Interviewer: A phenylalanine sits beside an aspartate in the loops of our target, an archaeal pentapeptide repeat-containing protein.

The target sequence is: MKYEIKPGANLIGANLKGANLRGADLRYANLDFAKLKGADLIGADLNGADLYGADLSKAHLYGANLRYANLRYANLKGADLEDILYNDLTQYSKGSILDNYIKKKSIKI

The starting nanobody, numbered sequentially, is: QVQLQESGGGLVQAGGSLRLSCAASGSTFSIHLMGWYRQAPGKEREFVAGILRNGRTFYADSVKGRFTISRDNDTVYLQMNSLKPEDTAVYYCAARVRIRGLPNAYIEYWGQGTQVTVSS

A model of the two together, with the target as the first chain:
Amino acid sequence: MKYEIKPGANLIGANLKGANLRGADLRYANLDFAKLKGADLIGADLNGADLYGADLSKAHLYGANLRYANLRYANLKGADLEDILYNDLTQYSKGSILDNYIKKKSIKI
Amino acid sequence: QVQLQESGGGLVQAGGSLRLSCAASGSTFSIHLMGWYRQAPGKEREFVAGILRNGRTFYADSVKGRFTISRDNDTVYLQMNSLKPEDTAVYYCAARVRIRGLPNAYIEYWGQGTQVTVSS
């Protein structure tokens, strides 16, 4: 991996296609427009990360911490979102795959 | 505070071209991203193209190879070539400004929008 993976990392537009980021500590990372297609983010800590416009298509996000994360305009087509952690401050686009996932969960009250 | 003024929309035949302009004024040094977004009737607003302060550009897949974003000082342009009826929408210029002291938090400023209509 040619990028420094740490809290607050500057990864804007970074090419991380297919990268192994399982369990990575990416809290508050700047991932605007990052290329994360097919990346392994299982259990990654993305608390407060900015993923605005990121390509997360086919990414593996099982168990990832998305509390306070910004996923507005992110591409999540085919991503595995099972067991993600999110809260009321997690940002996402209306009509997005994440919006639909969260709506589905909230119907089960 | 940032003010945005769009221009350049209009009616064009399929295959034609338009150039949109967005002039930013006010506290423009704090702008992280300027970009173009569009909203077609009955659809959600979508990202089209963006440009960072350092000149890096990003595009939605639906417009790659046809649209080009560029900047001259505080004015951002969108050159739209090979236009399709599916490109018909209101196009908005927007600026993302980082909120000082809050990690990854932004204020967004929006223009009024300009109509682009592509006839078949």

How do they meet?

Designer: The target's Phe33 lies against the binder's Leu33, Phe47 and Phe58, while its Asp32 and Asp50 form salt bridges with the binder's Arg96. All structures and binding outcomes here are predictions, untested by experiment.

Interviewer: The first design swaps the binder's phenylalanine 58 to tyrosine, proline 103 to glycine, asparagine 104 to phenylalanine and tyrosine 106 to lysine. What happens?

Designer: It is predicted to bind far more weakly, with no reliable pose. Phenylalanine cannot reproduce Asn104's side-chain hydrogen bonding to the target backbone, which may contribute. The start remains the parent sequence, our best so far.

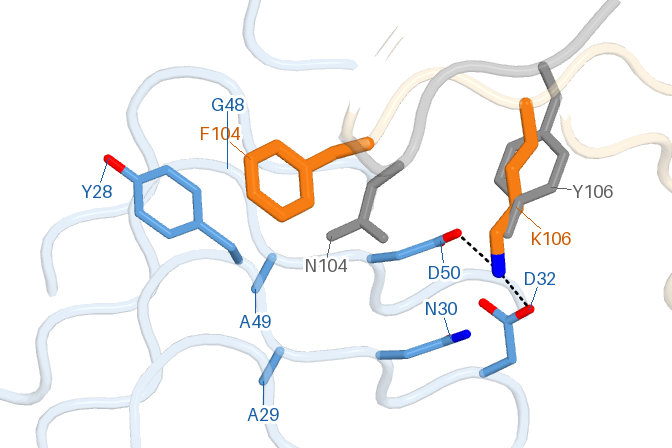
Asparagine 104 to phenylalanine and tyrosine 106 to lysine near target Asp32 and Asp50, with old side chains gray, new ones orange and target residues blue. Throughout, dashed lines are the polar contacts of just the one model drawn; the discussion ignores those that don't recur across predictions.

Interviewer: What about leucine 33 to methionine, asparagine 54 to aspartate, proline 103 to isoleucine and isoleucine 107 to tyrosine?

Designer: Predicted binding is improved, and this becomes the parent sequence. In CDR1, the longer, flexible Met33 keeps the target's Phe33 and also reaches its Tyr52. Ile103 grazes target Tyr28, while positions 54 and 107 make no lasting contact. Extra packing may help, but no swap is isolated.

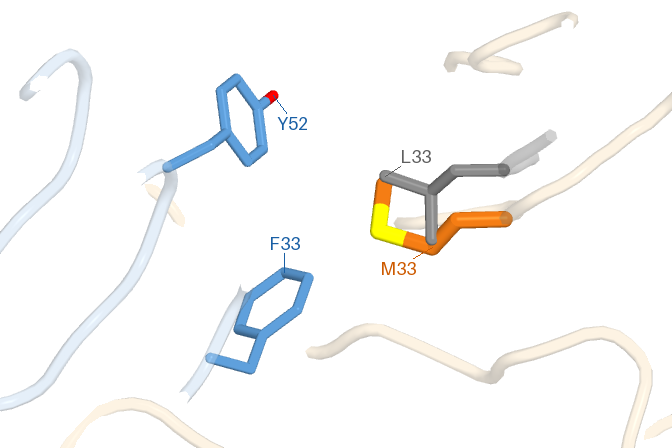
Leucine 33 to methionine, with target Phe33 and Tyr52.

Interviewer: And methionine 34 to isoleucine with alanine 105 to valine?

Designer: Predicted affinity increases, so both carry forward. Neither position holds the target before or after, leaving the gain unexplained by contacts.

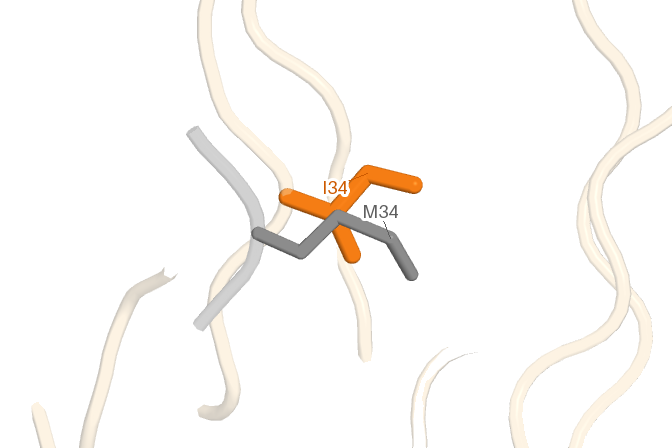
Methionine 34 to isoleucine, with no target residue close enough to draw.

Interviewer: Isoleucine 99 to valine, arginine 100 to proline and leucine 102 to arginine?

Designer: Predicted binding is essentially unchanged, and the parent sequence stays. These CDR3 positions lack steady target contacts in either version.

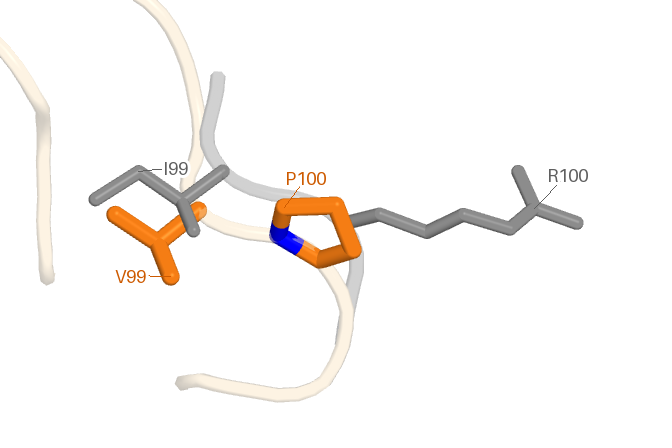
Isoleucine 99 to valine and arginine 100 to proline, with no target residue close enough to draw.

Interviewer: How does methionine 33 to aspartate fare with phenylalanine 58 to tyrosine?

Designer: The pair is expected to hurt badly, and no dependable pose emerges. Both original residues lie against the target's Phe33, and a charged aspartate probably suits that nonpolar ring poorly.

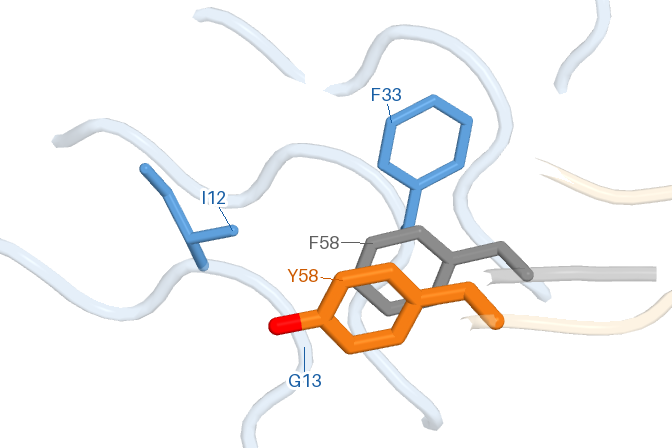
Phenylalanine 58 to tyrosine, with target Ile12, Gly13 and Phe33.

Interviewer: Methionine 33 to leucine, arginine 56 to isoleucine and arginine 98 to proline?

Designer: Predicted binding is reduced. Leu33 keeps the target's Phe33 but loses its Tyr52. In CDR2, Arg56 rests against target Ile12 and hydrogen-bonds to its backbone; isoleucine does neither. Position 98 makes no steady contact either way.

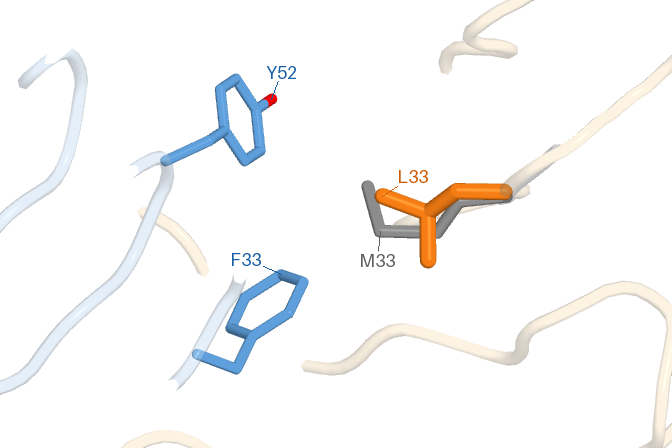
Methionine 33 to leucine, with target Phe33 and Tyr52.

Interviewer: What follows from arginine 96 to leucine and tyrosine 106 to phenylalanine?

Designer: Predicted affinity decreases sharply. Leu96 still touches the target's Tyr52 but gives up the salt bridges to Asp32 and Asp50, and Phe106, like the tyrosine, only skims the surface. Nearby contacts rearrange, but the likeliest cost is leaving those acids without a positive partner.

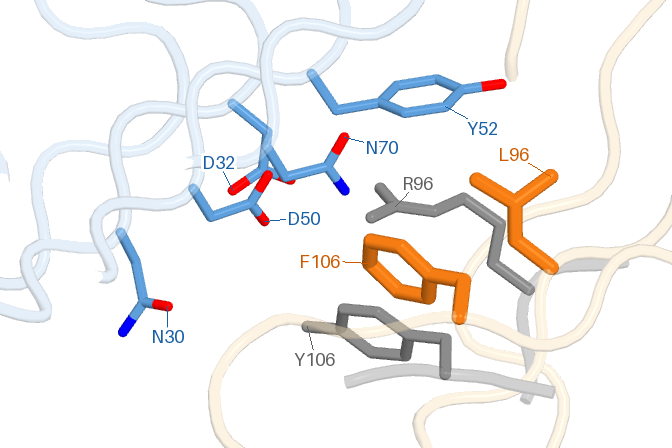
Arginine 96 to leucine and tyrosine 106 to phenylalanine, with target Asp32, Asp50 and Tyr52.

Interviewer: Take leucine 52 to histidine, arginine 56 to glycine, phenylalanine 58 to isoleucine and asparagine 104 to serine.

Designer: That combination is computed to be strongly unfavorable, with its placement uncertain. It alters the residues meeting the target's Ile12, Gly13 and Phe33 while shortening the backbone-binding Asn104, so several supports may go together.

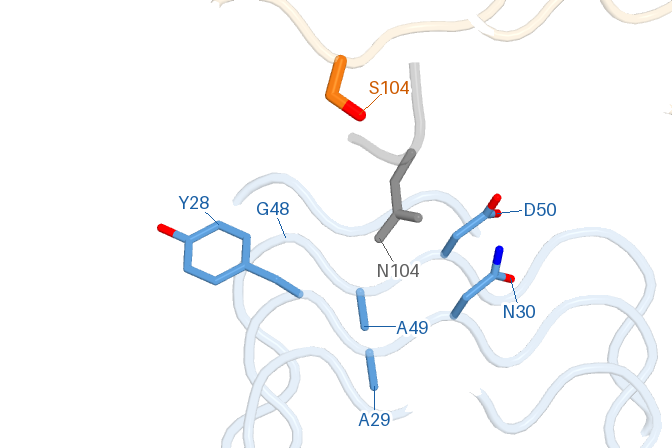
Asparagine 104 to serine, laid onto the earlier pose, with target Tyr28, Ala29 and Gly48.

Interviewer: Methionine 33 to tryptophan, leucine 52 to tryptophan and glutamate 108 to methionine?

Designer: This design is predicted to bind much more weakly and has no trustworthy pose. The bulky rings may crowd the target's Phe33 and Ile12, and methionine cannot keep Glu108's salt bridge to target Arg72.

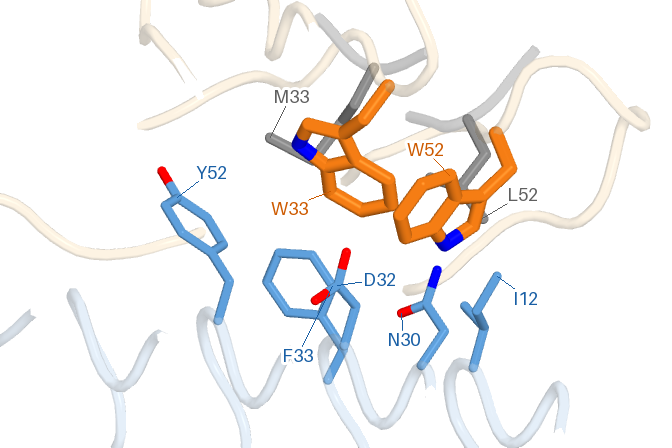
Leucine 52 and methionine 33 to tryptophan, with target Ile12, Phe33 and Tyr52.

Interviewer: And arginine 56 to threonine with tyrosine 106 to histidine?

Designer: Predicted binding is greatly reduced. Threonine, perhaps too short, loses the hold on the target's Ile12, although the binder's Phe58 now touches that residue. His106 only brushes target Asp50, and the binder's Asn104 loses its bond to the Ala29 backbone.

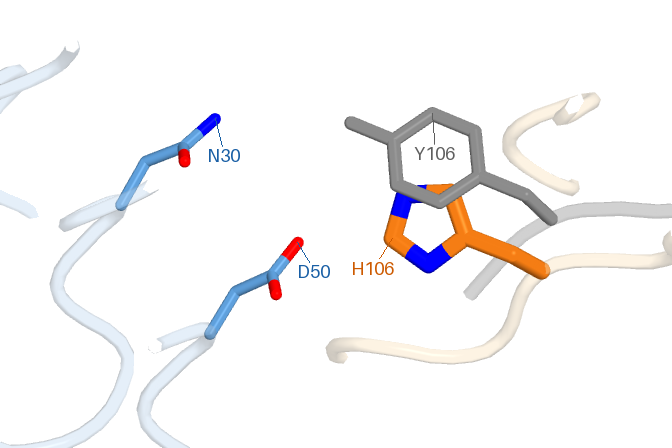
Tyrosine 106 to histidine, with target Asn30 and Asp50.

Interviewer: Arginine 96 to leucine, arginine 98 to lysine and asparagine 104 to methionine?

Designer: It is predicted to bind more tightly and becomes the parent sequence. The pose shifts. Leu96 keeps the target's Tyr52, while Lys98, at a previously unengaged position, takes over the salt bridges to Asp32 and Asp50 and hydrogen-bonds to Asn30. That replacement charge may explain why Leu96 is tolerated here.

Met104 stays against target Asp50, trading the asparagine's hydrogen bonds for one from its own backbone to Gln91. The binder's Arg100, Ile103 and Tyr106 now engage target Asn30, Tyr68 and Asp50, respectively, though Met33 loses Tyr52.

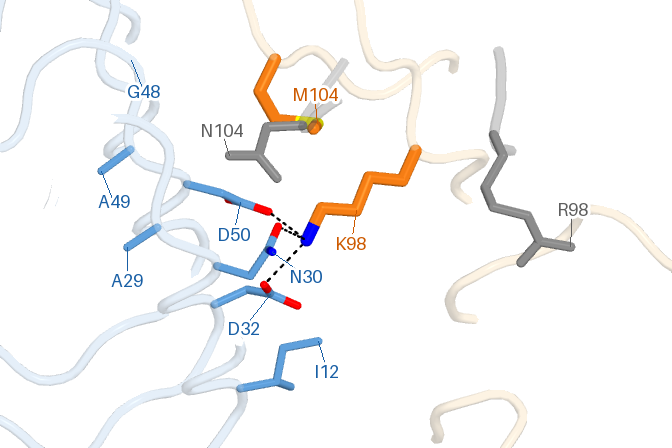
Asparagine 104 to methionine and arginine 98 to lysine, with target Asn30, Asp32 and Asp50.

Interviewer: What about leucine 52 to isoleucine with phenylalanine 58 to tyrosine?

Designer: Those swaps are expected to hurt. Position 52 still grazes the target's Ile12, Tyr58 retains its Gly13 and Phe33, and the binder's Arg100 even gains a bond to the Tyr28 backbone. The contacts do not explain the decline.

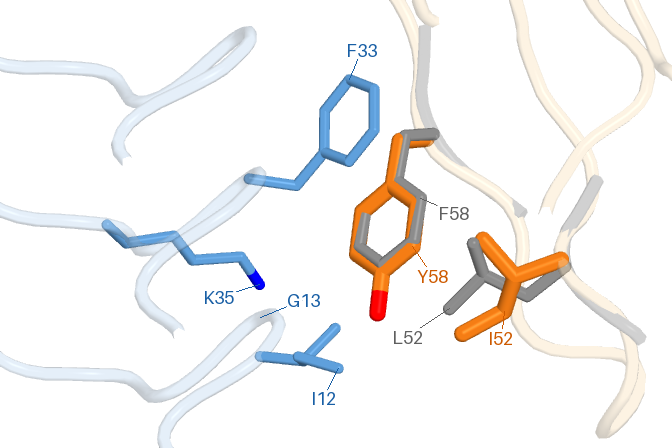
Phenylalanine 58 to tyrosine and leucine 52 to isoleucine, with target Ile12, Gly13 and Phe33.

Interviewer: Arginine 56 to proline, phenylalanine 58 to valine, arginine 100 to phenylalanine and leucine 102 to phenylalanine?

Designer: Predicted affinity decreases steeply, and the pose is unresolved. The arginines that hydrogen-bond to the target's Ile12 and Asn30 are gone, as is the ring against its Phe33. Any of these could matter.

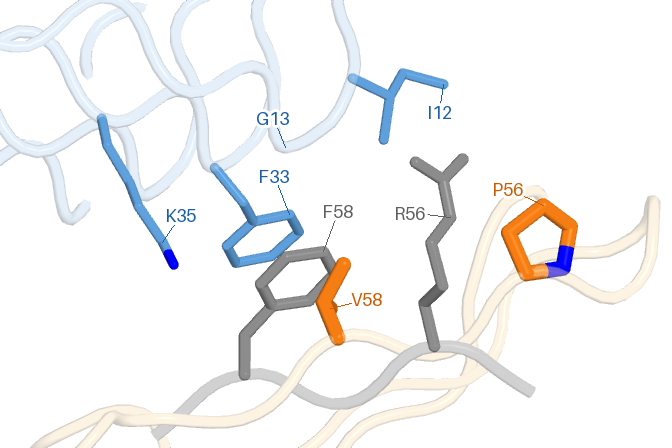
Phenylalanine 58 to valine and arginine 56 to proline, with target Ile12, Gly13 and Phe33.

Interviewer: Phenylalanine 58 to isoleucine, leucine 96 to tyrosine, lysine 98 to serine and isoleucine 103 to tyrosine?

Designer: The set is computed to be highly unfavorable, without a credible pose. Serine cannot supply Lys98's charge to the target's aspartates, and the other swaps may disturb packing against its Phe33, Tyr52 and Tyr68.

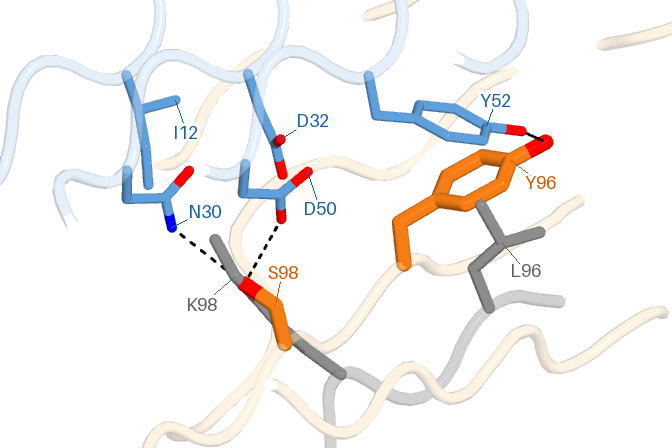
Lysine 98 to serine and leucine 96 to tyrosine, with target Asp32, Asp50 and Tyr52.

Interviewer: How about arginine 56 to glycine, isoleucine 103 to proline and methionine 104 to asparagine?

Designer: Predicted binding is heavily reduced. Pro103 adds contact with the target's Leu89, and Asn104 a hydrogen bond to its Asp50. But Gly56 loses the Ile12 backbone, and the binder's Lys98 and Arg100 both release target Asn30. Those losses apparently outweigh the gains.

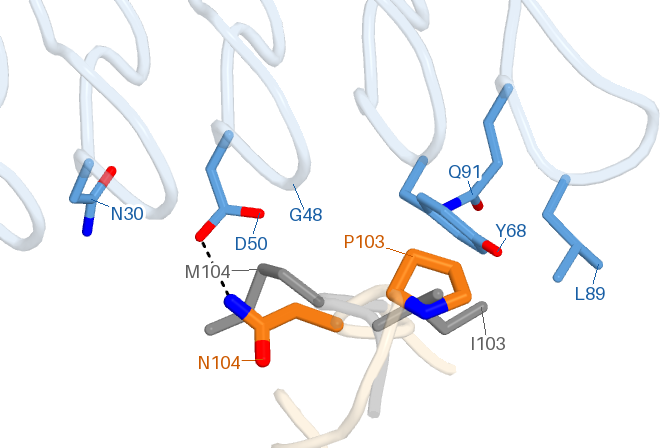
Methionine 104 to asparagine and isoleucine 103 to proline, with target Asp50, Tyr68, Leu89 and Gln91.

Interviewer: Histidine 32 to lysine, arginine 56 to phenylalanine and lysine 98 to asparagine?

Designer: These are expected to hurt severely, and no convincing pose remains. His32 and Lys98 both engage the target's Asp32 in the parent sequence, so moving the charge to position 32 may be no substitute. Phenylalanine also lacks Arg56's hydrogen-bond donors.

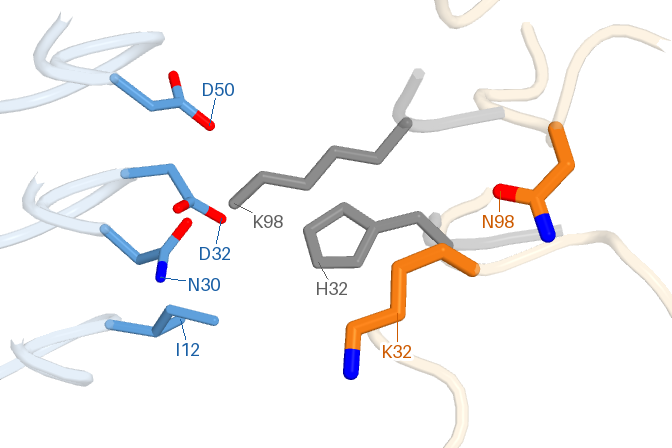
Histidine 32 to lysine and lysine 98 to asparagine, laid onto the earlier pose, with target Asn30, Asp32 and Asp50.

Interviewer: And phenylalanine 58 to valine with tyrosine 106 to leucine?

Designer: That design is predicted to bind far more weakly. The smaller Val58 keeps the target's Phe33 but loses Gly13. Leu106 keeps target Tyr52 but, having no hydroxyl, drops the hydrogen bond to Asp50, along with the packing there.

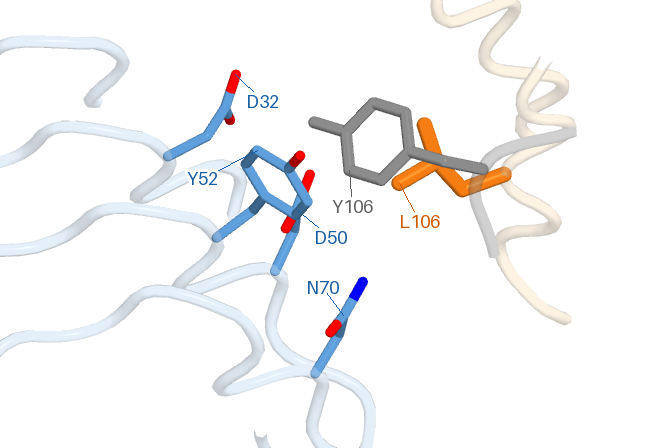
Tyrosine 106 to leucine, with target Asp32, Asp50 and Tyr52.

Interviewer: Which design is best overall?

Designer: The one that introduces Lys98. It carries Met33, Ile34, Asp54, Leu96, Lys98, Ile103, Met104, Val105 and Tyr107, and is predicted to bind far more tightly than the start, with a confidently modelled interface.

Its sequence is: QVQLQESGGGLVQAGGSLRLSCAASGSTFSIHMIGWYRQAPGKEREFVAGILRDGRTFYADSVKGRFTISRDNDTVYLQMNSLKPEDTAVYYCAALVKIRGLIMVYYEYWGQGTQVTVSS

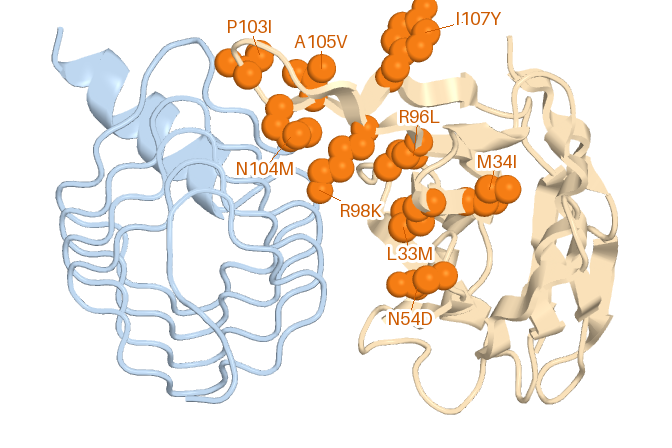
The whole final complex, with the target pale blue, the binder pale orange and side chains differing from the start as orange spheres.

Interviewer: What does this target want from a binder?

Designer: The predictions favor a positive charge that reaches the target's Asp32 and Asp50, here Lys98, with hydrogen bonds from the binder's His32 and Tyr106 alongside and from Arg100 to target Asn30. They favor nonpolar cover for the target's rings: Met33, Phe47 and Phe58 at Phe33, Leu96 at Tyr52, and Ile103 at Tyr68. The binder's Arg56 offers a long donor to the Ile12 backbone, Glu108 pairs with target Arg72, and framework Tyr37 meets target Tyr52 and Tyr73.

They disfavor leaving the aspartates without a well-placed charge, or putting an acid or tryptophan at binder position 33. Every design replacing Arg56 or Phe58 is also predicted to bind more weakly, though always with other swaps present, so each residue's own contribution remains an inference.